Mutations in a nanobody designed against nucleoside 2-deoxyribosyltransferase

The target is a bacterial nucleoside 2-deoxyribosyltransferase.

Target sequence: MRYYIAYKFLDSDKEILKKRLGIISDMIEETGNTAFIFYRDTQNRGAISTPTDQIIRQAFIEVKKSDIIVAFIESGEKSEGMLLEVGYAKALGKKLVLLIRKWIDLRFLRALADEIIEFDTIEDMEIKKQLQFVITHQLIKY

Starting nanobody, numbered sequentially and not by an antibody scheme: QVQLVESGGGLVQAEGSLRLSCLVSGDTSNYYSLGWYRQAPGKQREFVARIDDKGITSYADSVRGRFTISKDNSKKTLYLQMGSLQPEDTAVYYCRLNDGFYYWGQGTQVTVSS

Modelled complex:
Amino acid sequence: MRYYIAYKFLDSDKEILKKRLGIISDMIEETGNTAFIFYRDTQNRGAISTPTDQIIRQAFIEVKKSDIIVAFIESGEKSEGMLLEVGYAKALGKKLVLLIRKWIDLRFLRALADEIIEFDTIEDMEIKKQLQFVITHQLIKY
Amino acid sequence: QVQLVESGGGLVQAEGSLRLSCLVSGDTSNYYSLGWYRQAPGKQREFVARIDDKGITSYADSVRGRFTISKDNSKKTLYLQMGSLQPEDTAVYYCRLNDGFYYWGQGTQVTVSS
């Protein structure tokens, strides 16, 4: 299955974010699935600014190609792009996995989630086990 | 610029062994993982093995117990020791570095004959 990873780009430490997204991608790939990360897997990796409507339209194309959306949430700050991607995915009947730092209260995203995995740190072996269990036991019916 | 060059592929009989090497050059100071992937004709590229920056390894179920990933930091080389090879292991094997971007080698052909 193909997993679209939604994340907050604006105001993030880009090197830390890239490492954490790489960890999530590796965990998914170990189960025989594929992960899509917009900054990594598109041709325009920040070299030239793409107009906002073209970015979200390309993201919607990639969400439609995917079977599952993973929303990776490290802060309580809203991401307009992530919210639009999740809304579109749910309208298409896609499953939502919420990978969220403990104590963050994003009630609408939590209400839409089919699976919720809470973490203190994404490098934790228990988070790896939880994510891979969800992939192999909770989502295999797709 | 990161570059990856695989070597050590070839033709081997079933139950045989082969060792693949991947020379990593360029700026590699801040990677998360190194890995091996393979692609058989008409199939998607699939995960084989991974080793992270702390030395923790993972394997696909299809190769667990038969393949061993390792690295030699002084030689900047990633290895895949493949044992008990079967015809279904026939593929192009690719080395990958993940530092938030994916960097791929050119691939090396492994062919296992019955």

None of these binders has been made or assayed, and all structures and effects on binding are computed predictions.

1. The first mutation, Y102→G, removes a CDR3 tyrosine that hydrogen-bonds to target S25, E29 and R40 and lies against E29 and R40. With Y102→G, the binder is predicted to hold the target less tightly, so the starting design remains the running best. The variant cannot be placed on the target with confidence. Loss of the side chain and greater backbone freedom are both plausible causes.

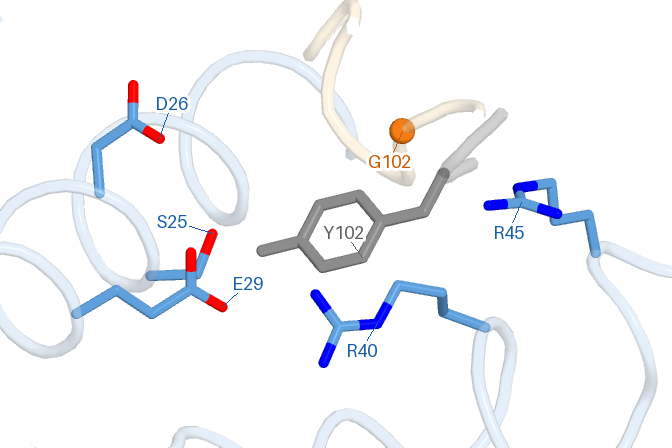
Y102→G near target S25, E29 and R40, with the old side chain in gray, the new residue in orange and target residues in blue. Throughout, dashed lines are the polar contacts of just the one model drawn; the text goes by what most predictions agree on, which may be fewer bonds.

2. The Y102→N variant replaces the same tyrosine with a small amide. It is predicted to be the stronger binder and becomes the running best. N102 rests against target R40 without any of the tyrosine's hydrogen bonds, and binder R96 now lies near the like charge of R40. These contacts do not explain the gain, although they suggest that the tyrosine's bonds are dispensable.

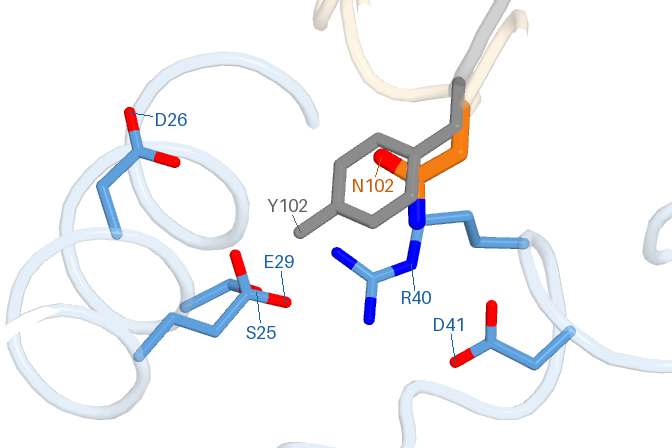
Y102→N beside target S25, E29, R40 and D41.

3. Y32→V alters CDR1, where the tyrosine of the running best hydrogen-bonds to the backbone of target E15 and leans on K18 and K19. Of the two designs, the better predicted binder is the variant, by a wide margin, and it is carried forward. V32 touches target K19 and I23, while binder N30 gains a hydrogen bond to K19. A compact aliphatic group probably fits this helical surface better than a ring, meeting both the isoleucine and the hydrocarbon stem of the lysine.

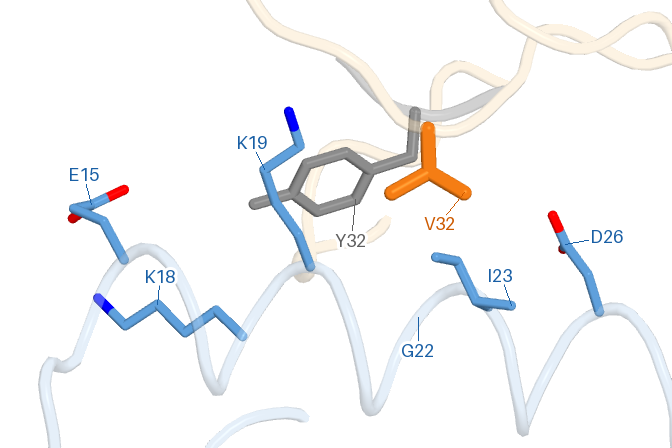
Y32→V with target E15, K18, K19 and I23.

4. V32→I/F101→E lengthens the valine that touches target K19 and I23, and replaces a CDR3 phenylalanine lying against target K18, Y39, R40 and R45. With both mutations, the binder is expected to bind more tightly, and it becomes the running best. I32 adds contact with target G22, and E101 forms a salt bridge with K18 while staying against Y39. Binder N30 loses its bond to K19. Fuller packing and an acid among basic neighbors could each help, but this step does not separate them.

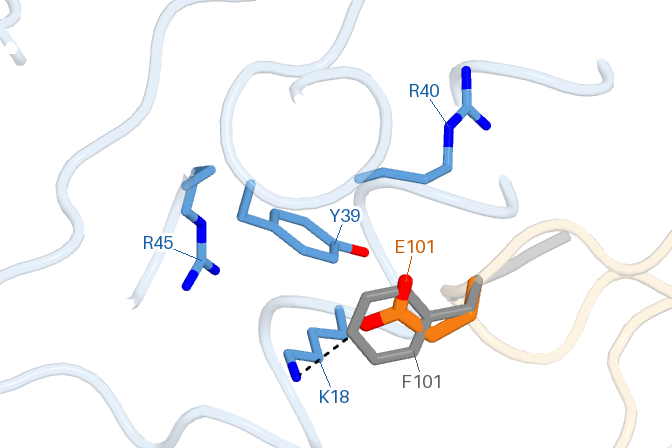
F101→E among target K18, Y39, R40 and R45.

5. The R50→K variant changes a CDR2 arginine that contacts target D26, forms a salt bridge with E30 and sits near the positive K128. In the prediction it is neither stronger nor weaker, and R50 is retained. K50 forms salt bridges with both D26 and E30 but is still close to K128. Either basic side chain seems to serve this acidic patch.

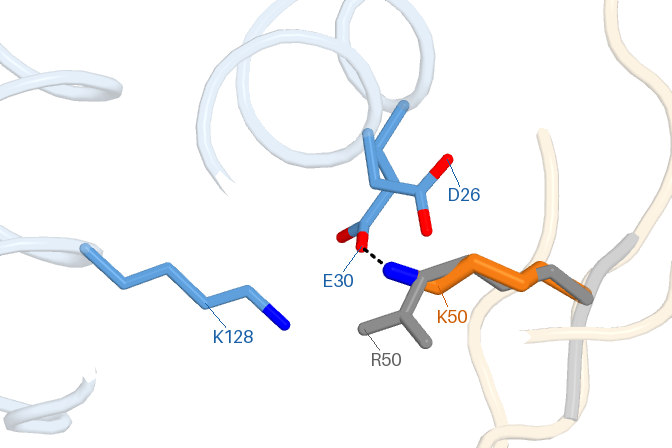
R50→K with target D26, E30 and K128.

6. I32→F puts a ring where isoleucine covers target K19, G22 and I23. Between the running best and this variant, the computed advantage lies with the running best. F32 contacts target K18 and K19, as the tyrosine did, and binder R50 no longer packs against target E30. The ring probably cannot settle over G22 and I23, which suggests that shape matters here as well as hydrophobicity.

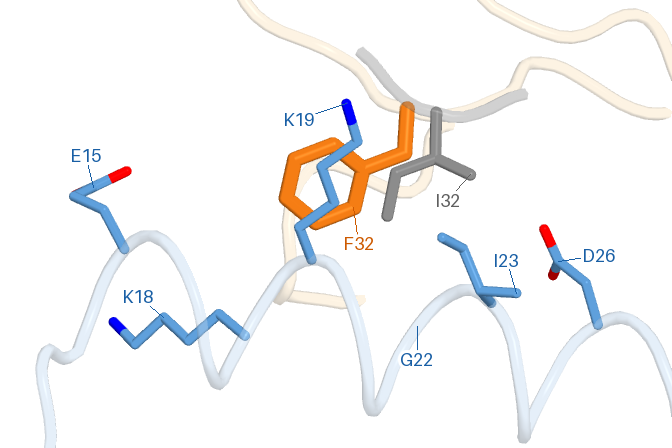
I32→F beside target K18, K19, G22 and I23.

7. N102→L exchanges the amide resting on target R40 for a nonpolar group of similar size. With N102→L, the binder is modelled as binding about as tightly, and asparagine stays. L102 also rests on R40, and binder R96 is no longer close to that arginine. Taken with the glycine and tyrosine results, this suggests that a medium-sized side chain matters more than polarity at position 102.

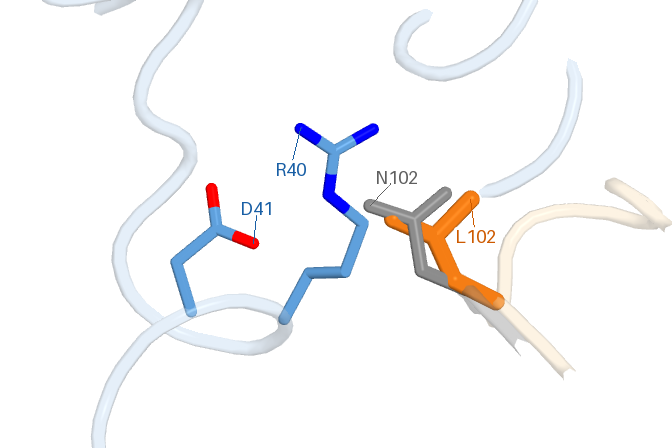
N102→L next to target R40 and D41.

8. The S33→N/E101→D variant alters a CDR1 serine that hydrogen-bonds to target D26, together with the glutamate that engages target K18 and Y39. It is predicted to be much the weaker binder and is set aside. N33 still bonds to D26, and D101 pairs with K18 and R45 but leaves Y39. Binder I32 loses target K19 and G22, and framework Y37 loses its hydrogen bond to target E29. Meanwhile binder Y31 reaches target K19, and binder N98 reaches G22 and S25. The interface appears to shift at a net cost, for which either mutation could be responsible.

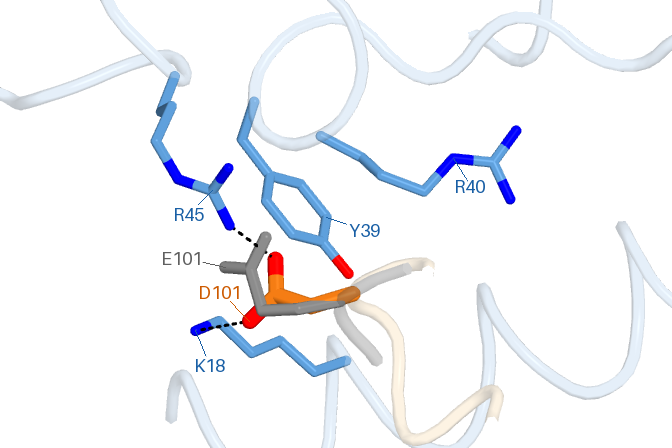
E101→D with target K18, Y39, R40 and R45.

9. S33→T adds a methyl group to the serine bonded to target D26. The better binder of the pair is predicted to be the running best, which keeps S33. T33 makes the same hydrogen bond, so the contacts leave the loss unexplained. There may be too little room for a branched side chain.

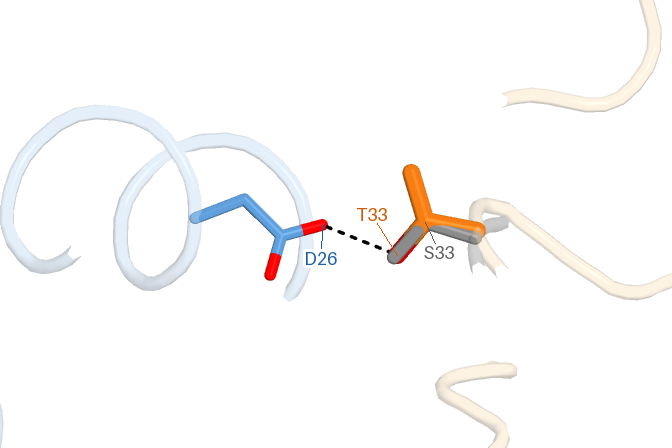
S33→T beside target D26.

10. I32→M/G100→S changes the isoleucine on target K19, G22 and I23, and a CDR3 glycine whose backbone hydrogen-bonds to target Y39. With these mutations, predicted binding is far weaker, and neither is kept. No reliable model of the complex emerges. Flexible methionine may pack less well, or serine may disturb a backbone conformation that needs glycine, but their effects cannot be told apart.

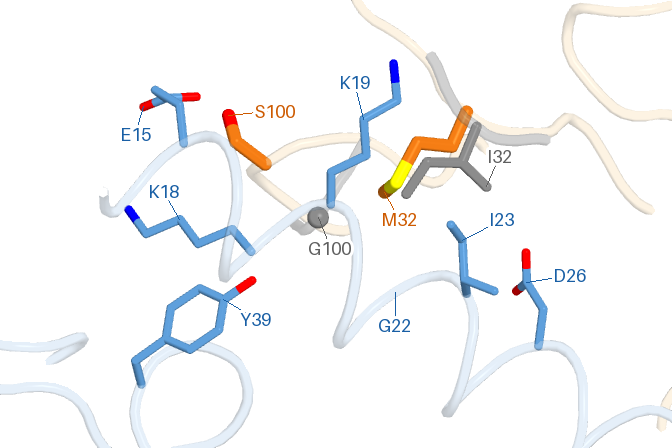
I32→M/G100→S with target K19, G22, I23 and Y39.

11. The R50→K/S58→Q variant changes CDR2 at the arginine contacting target D26 and E30, and at a serine that touches and hydrogen-bonds to E30. Its computed binding is about equal to that of the running best, which stands. K50 again pairs with both acids, while Q58 touches E30 without a hydrogen bond. Since R50→K alone is neutral, the serine's bond probably contributes little, at least alongside lysine.

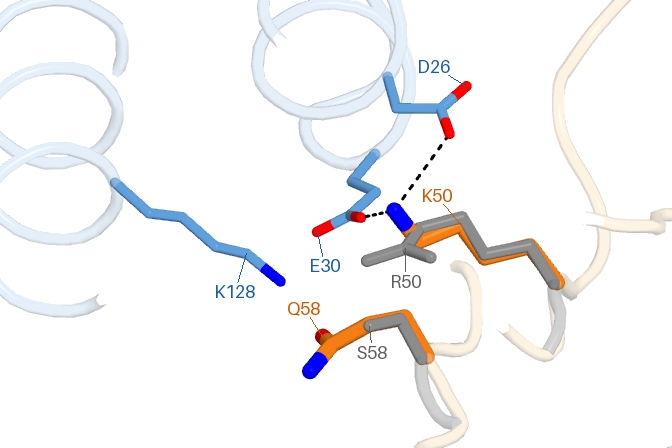
R50→K/S58→Q near target D26, E30 and K128.

12. N30→D/I32→V places an acid at a CDR1 position that only grazes target K19, and shortens the isoleucine on K19, G22 and I23. Neither the variant nor the running best is clearly the better predicted binder, so the design is unchanged. D30 lies against K19 and forms a salt bridge with it. V32 gives up G22, which binder N98 now packs against. The mutations may each be nearly neutral, or a gain from one may offset a loss from the other.

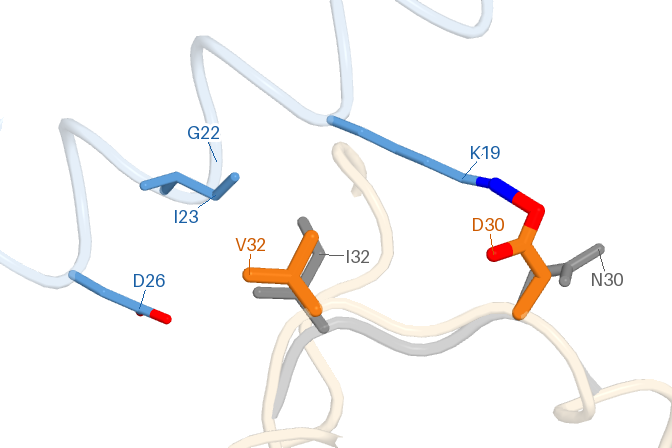
N30→D/I32→V with target K19, G22 and I23.

13. S33→L/S58→R enlarges the serines that hydrogen-bond to target D26 and E30, respectively. With this pair, the binder is expected to bind far less tightly, and both serines are retained. L33 trades the D26 bond for contact with target I23, while R58 forms a salt bridge with E30 and a hydrogen bond to target Q132. Binder N98 gains contacts with target G22, S25 and D26, but binder I32 leaves G22, and framework Y37 and F47 lose their hold on target E29. The resemblance to step 8 hints that bulk at position 33 displaces the binder, although R58 may share the blame.

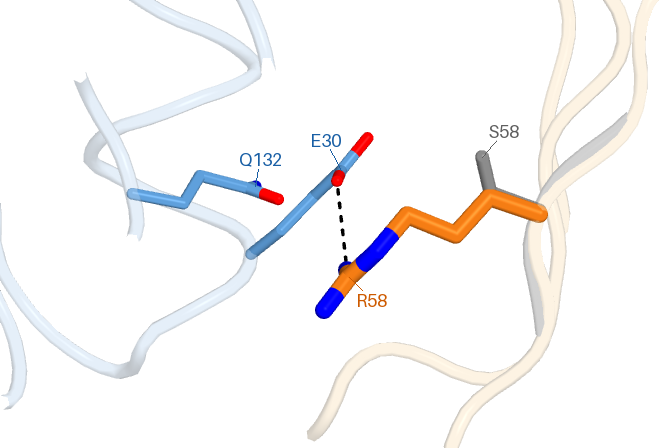
S58→R with target E30 and Q132, the previous binder superimposed on the new pose.

14. The I32→T/N98→V variant alters the isoleucine on target K19, G22 and I23, and a CDR3 asparagine that hydrogen-bonds to target D26 and the backbone of G22. It is by far the weaker binder in the prediction and is dropped. Its placement on the target is too uncertain to assign contacts. Threonine brings a hydroxyl to a largely nonpolar contact and valine cannot make the amide's hydrogen bonds, so either could be costly.

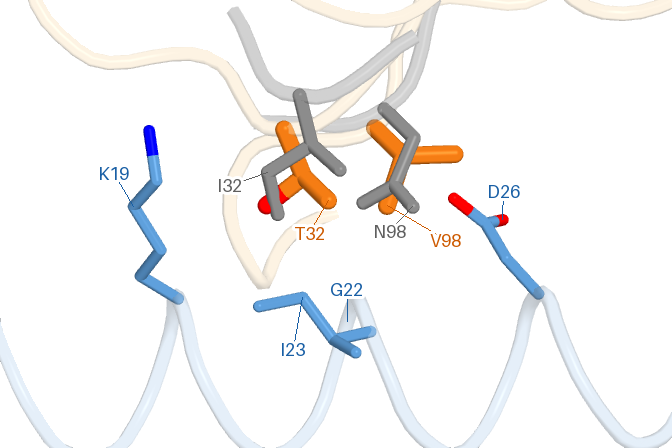
I32→T/N98→V with target K19, G22, I23 and D26.

15. E101→N removes the charge from the residue that pairs with target K18 and lies against Y39. Of the two designs, neither is predicted to bind appreciably better, and E101 stays. N101 only brushes target Y39 and R40. The salt bridge therefore seems dispensable, a reason for caution in crediting it with the gain at step 4.

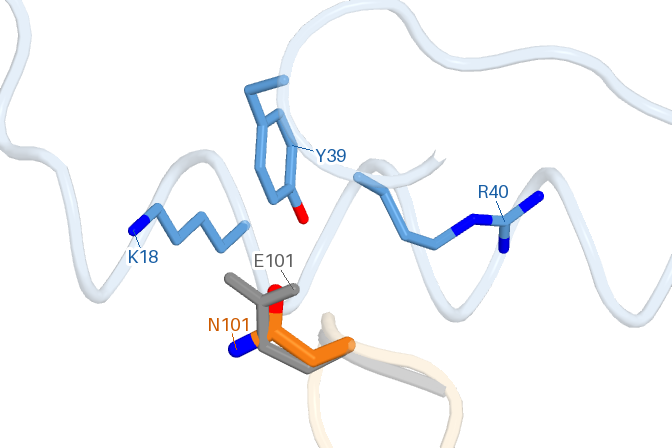
E101→N near target K18, Y39 and R40.

16. E101→K reverses the charge of the same glutamate beside target K18 and Y39. With E101→K, the binder is computed to bind less tightly, and the mutation is not adopted. K101 makes only marginal contact with target R40. Because neutral asparagine is tolerated, repulsion from the target's K18, R40 and R45 is a likelier cause than the missing salt bridge.

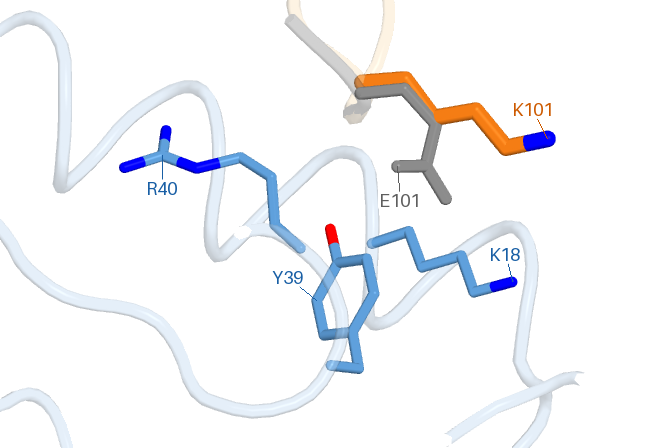
E101→K near target K18, Y39 and R40.

17. The I32→H variant sets a polar ring in place of the isoleucine on target K19, G22 and I23. It is the weaker predicted binder, and the running best stands. H32 contacts target I23 and D26 and hydrogen-bonds to D26, but leaves K19 and G22. The new bond apparently does not repay the lost aliphatic packing.

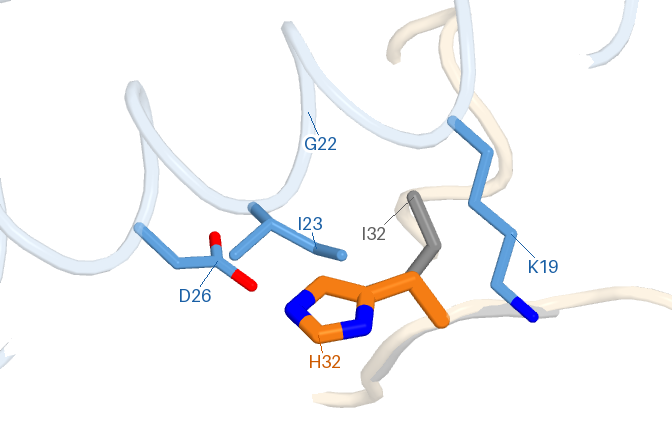
I32→H with target K19, G22, I23 and D26.

The best design overall is that of step 4. It carries Y32→I/F101→E/Y102→N relative to the start, has a confidently modelled interface and is predicted to bind far more tightly than the starting nanobody.

Final sequence: QVQLVESGGGLVQAEGSLRLSCLVSGDTSNYISLGWYRQAPGKQREFVARIDDKGITSYADSVRGRFTISKDNSKKTLYLQMGSLQPEDTAVYYCRLNDGENYWGQGTQVTVSS

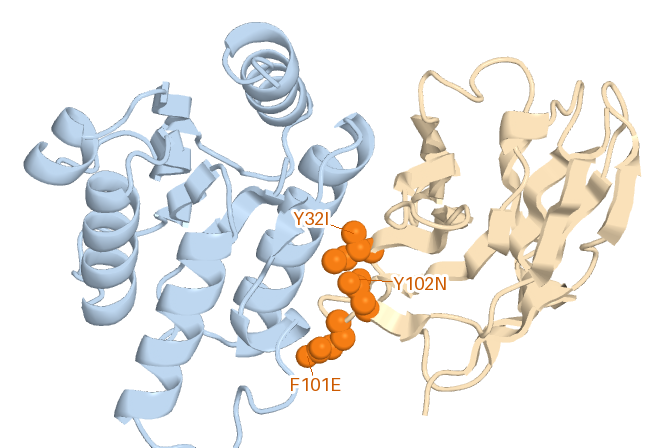
The whole final complex, with the target in pale blue, the binder in pale orange and the side chains that differ from the start as orange spheres.

Against this target, the predictions favor a binder that fits closely along the helical surface from K18 to E30. The patch formed by target K19, G22 and I23 is best served by a compact, branched aliphatic residue, isoleucine or valine, at binder position 32. The target's acids D26, E29 and E30 are met by positive charges at binder R96 and position 50, where arginine and lysine do equally well, by hydrogen bonds from binder S33, Y37, S58 and N98, and by packing from F47. Of these, Y37, F47 and R96 are never varied, so their importance rests on modelled contacts alone. Near target K18, Y39 and R40, the predictions favor glutamate or asparagine at binder position 101, and a medium-sized residue such as asparagine or leucine at 102.

The predictions argue against rings at binder position 32, lysine at 101, glycine or tyrosine at 102, and even a modest enlargement of S33. Binder N98 and G100 are prudent to keep, although the evidence for each comes only from paired mutations. An added salt bridge or hydrogen bond does not by itself ensure stronger predicted binding, particularly when the fit around positions 32 and 33 is disturbed.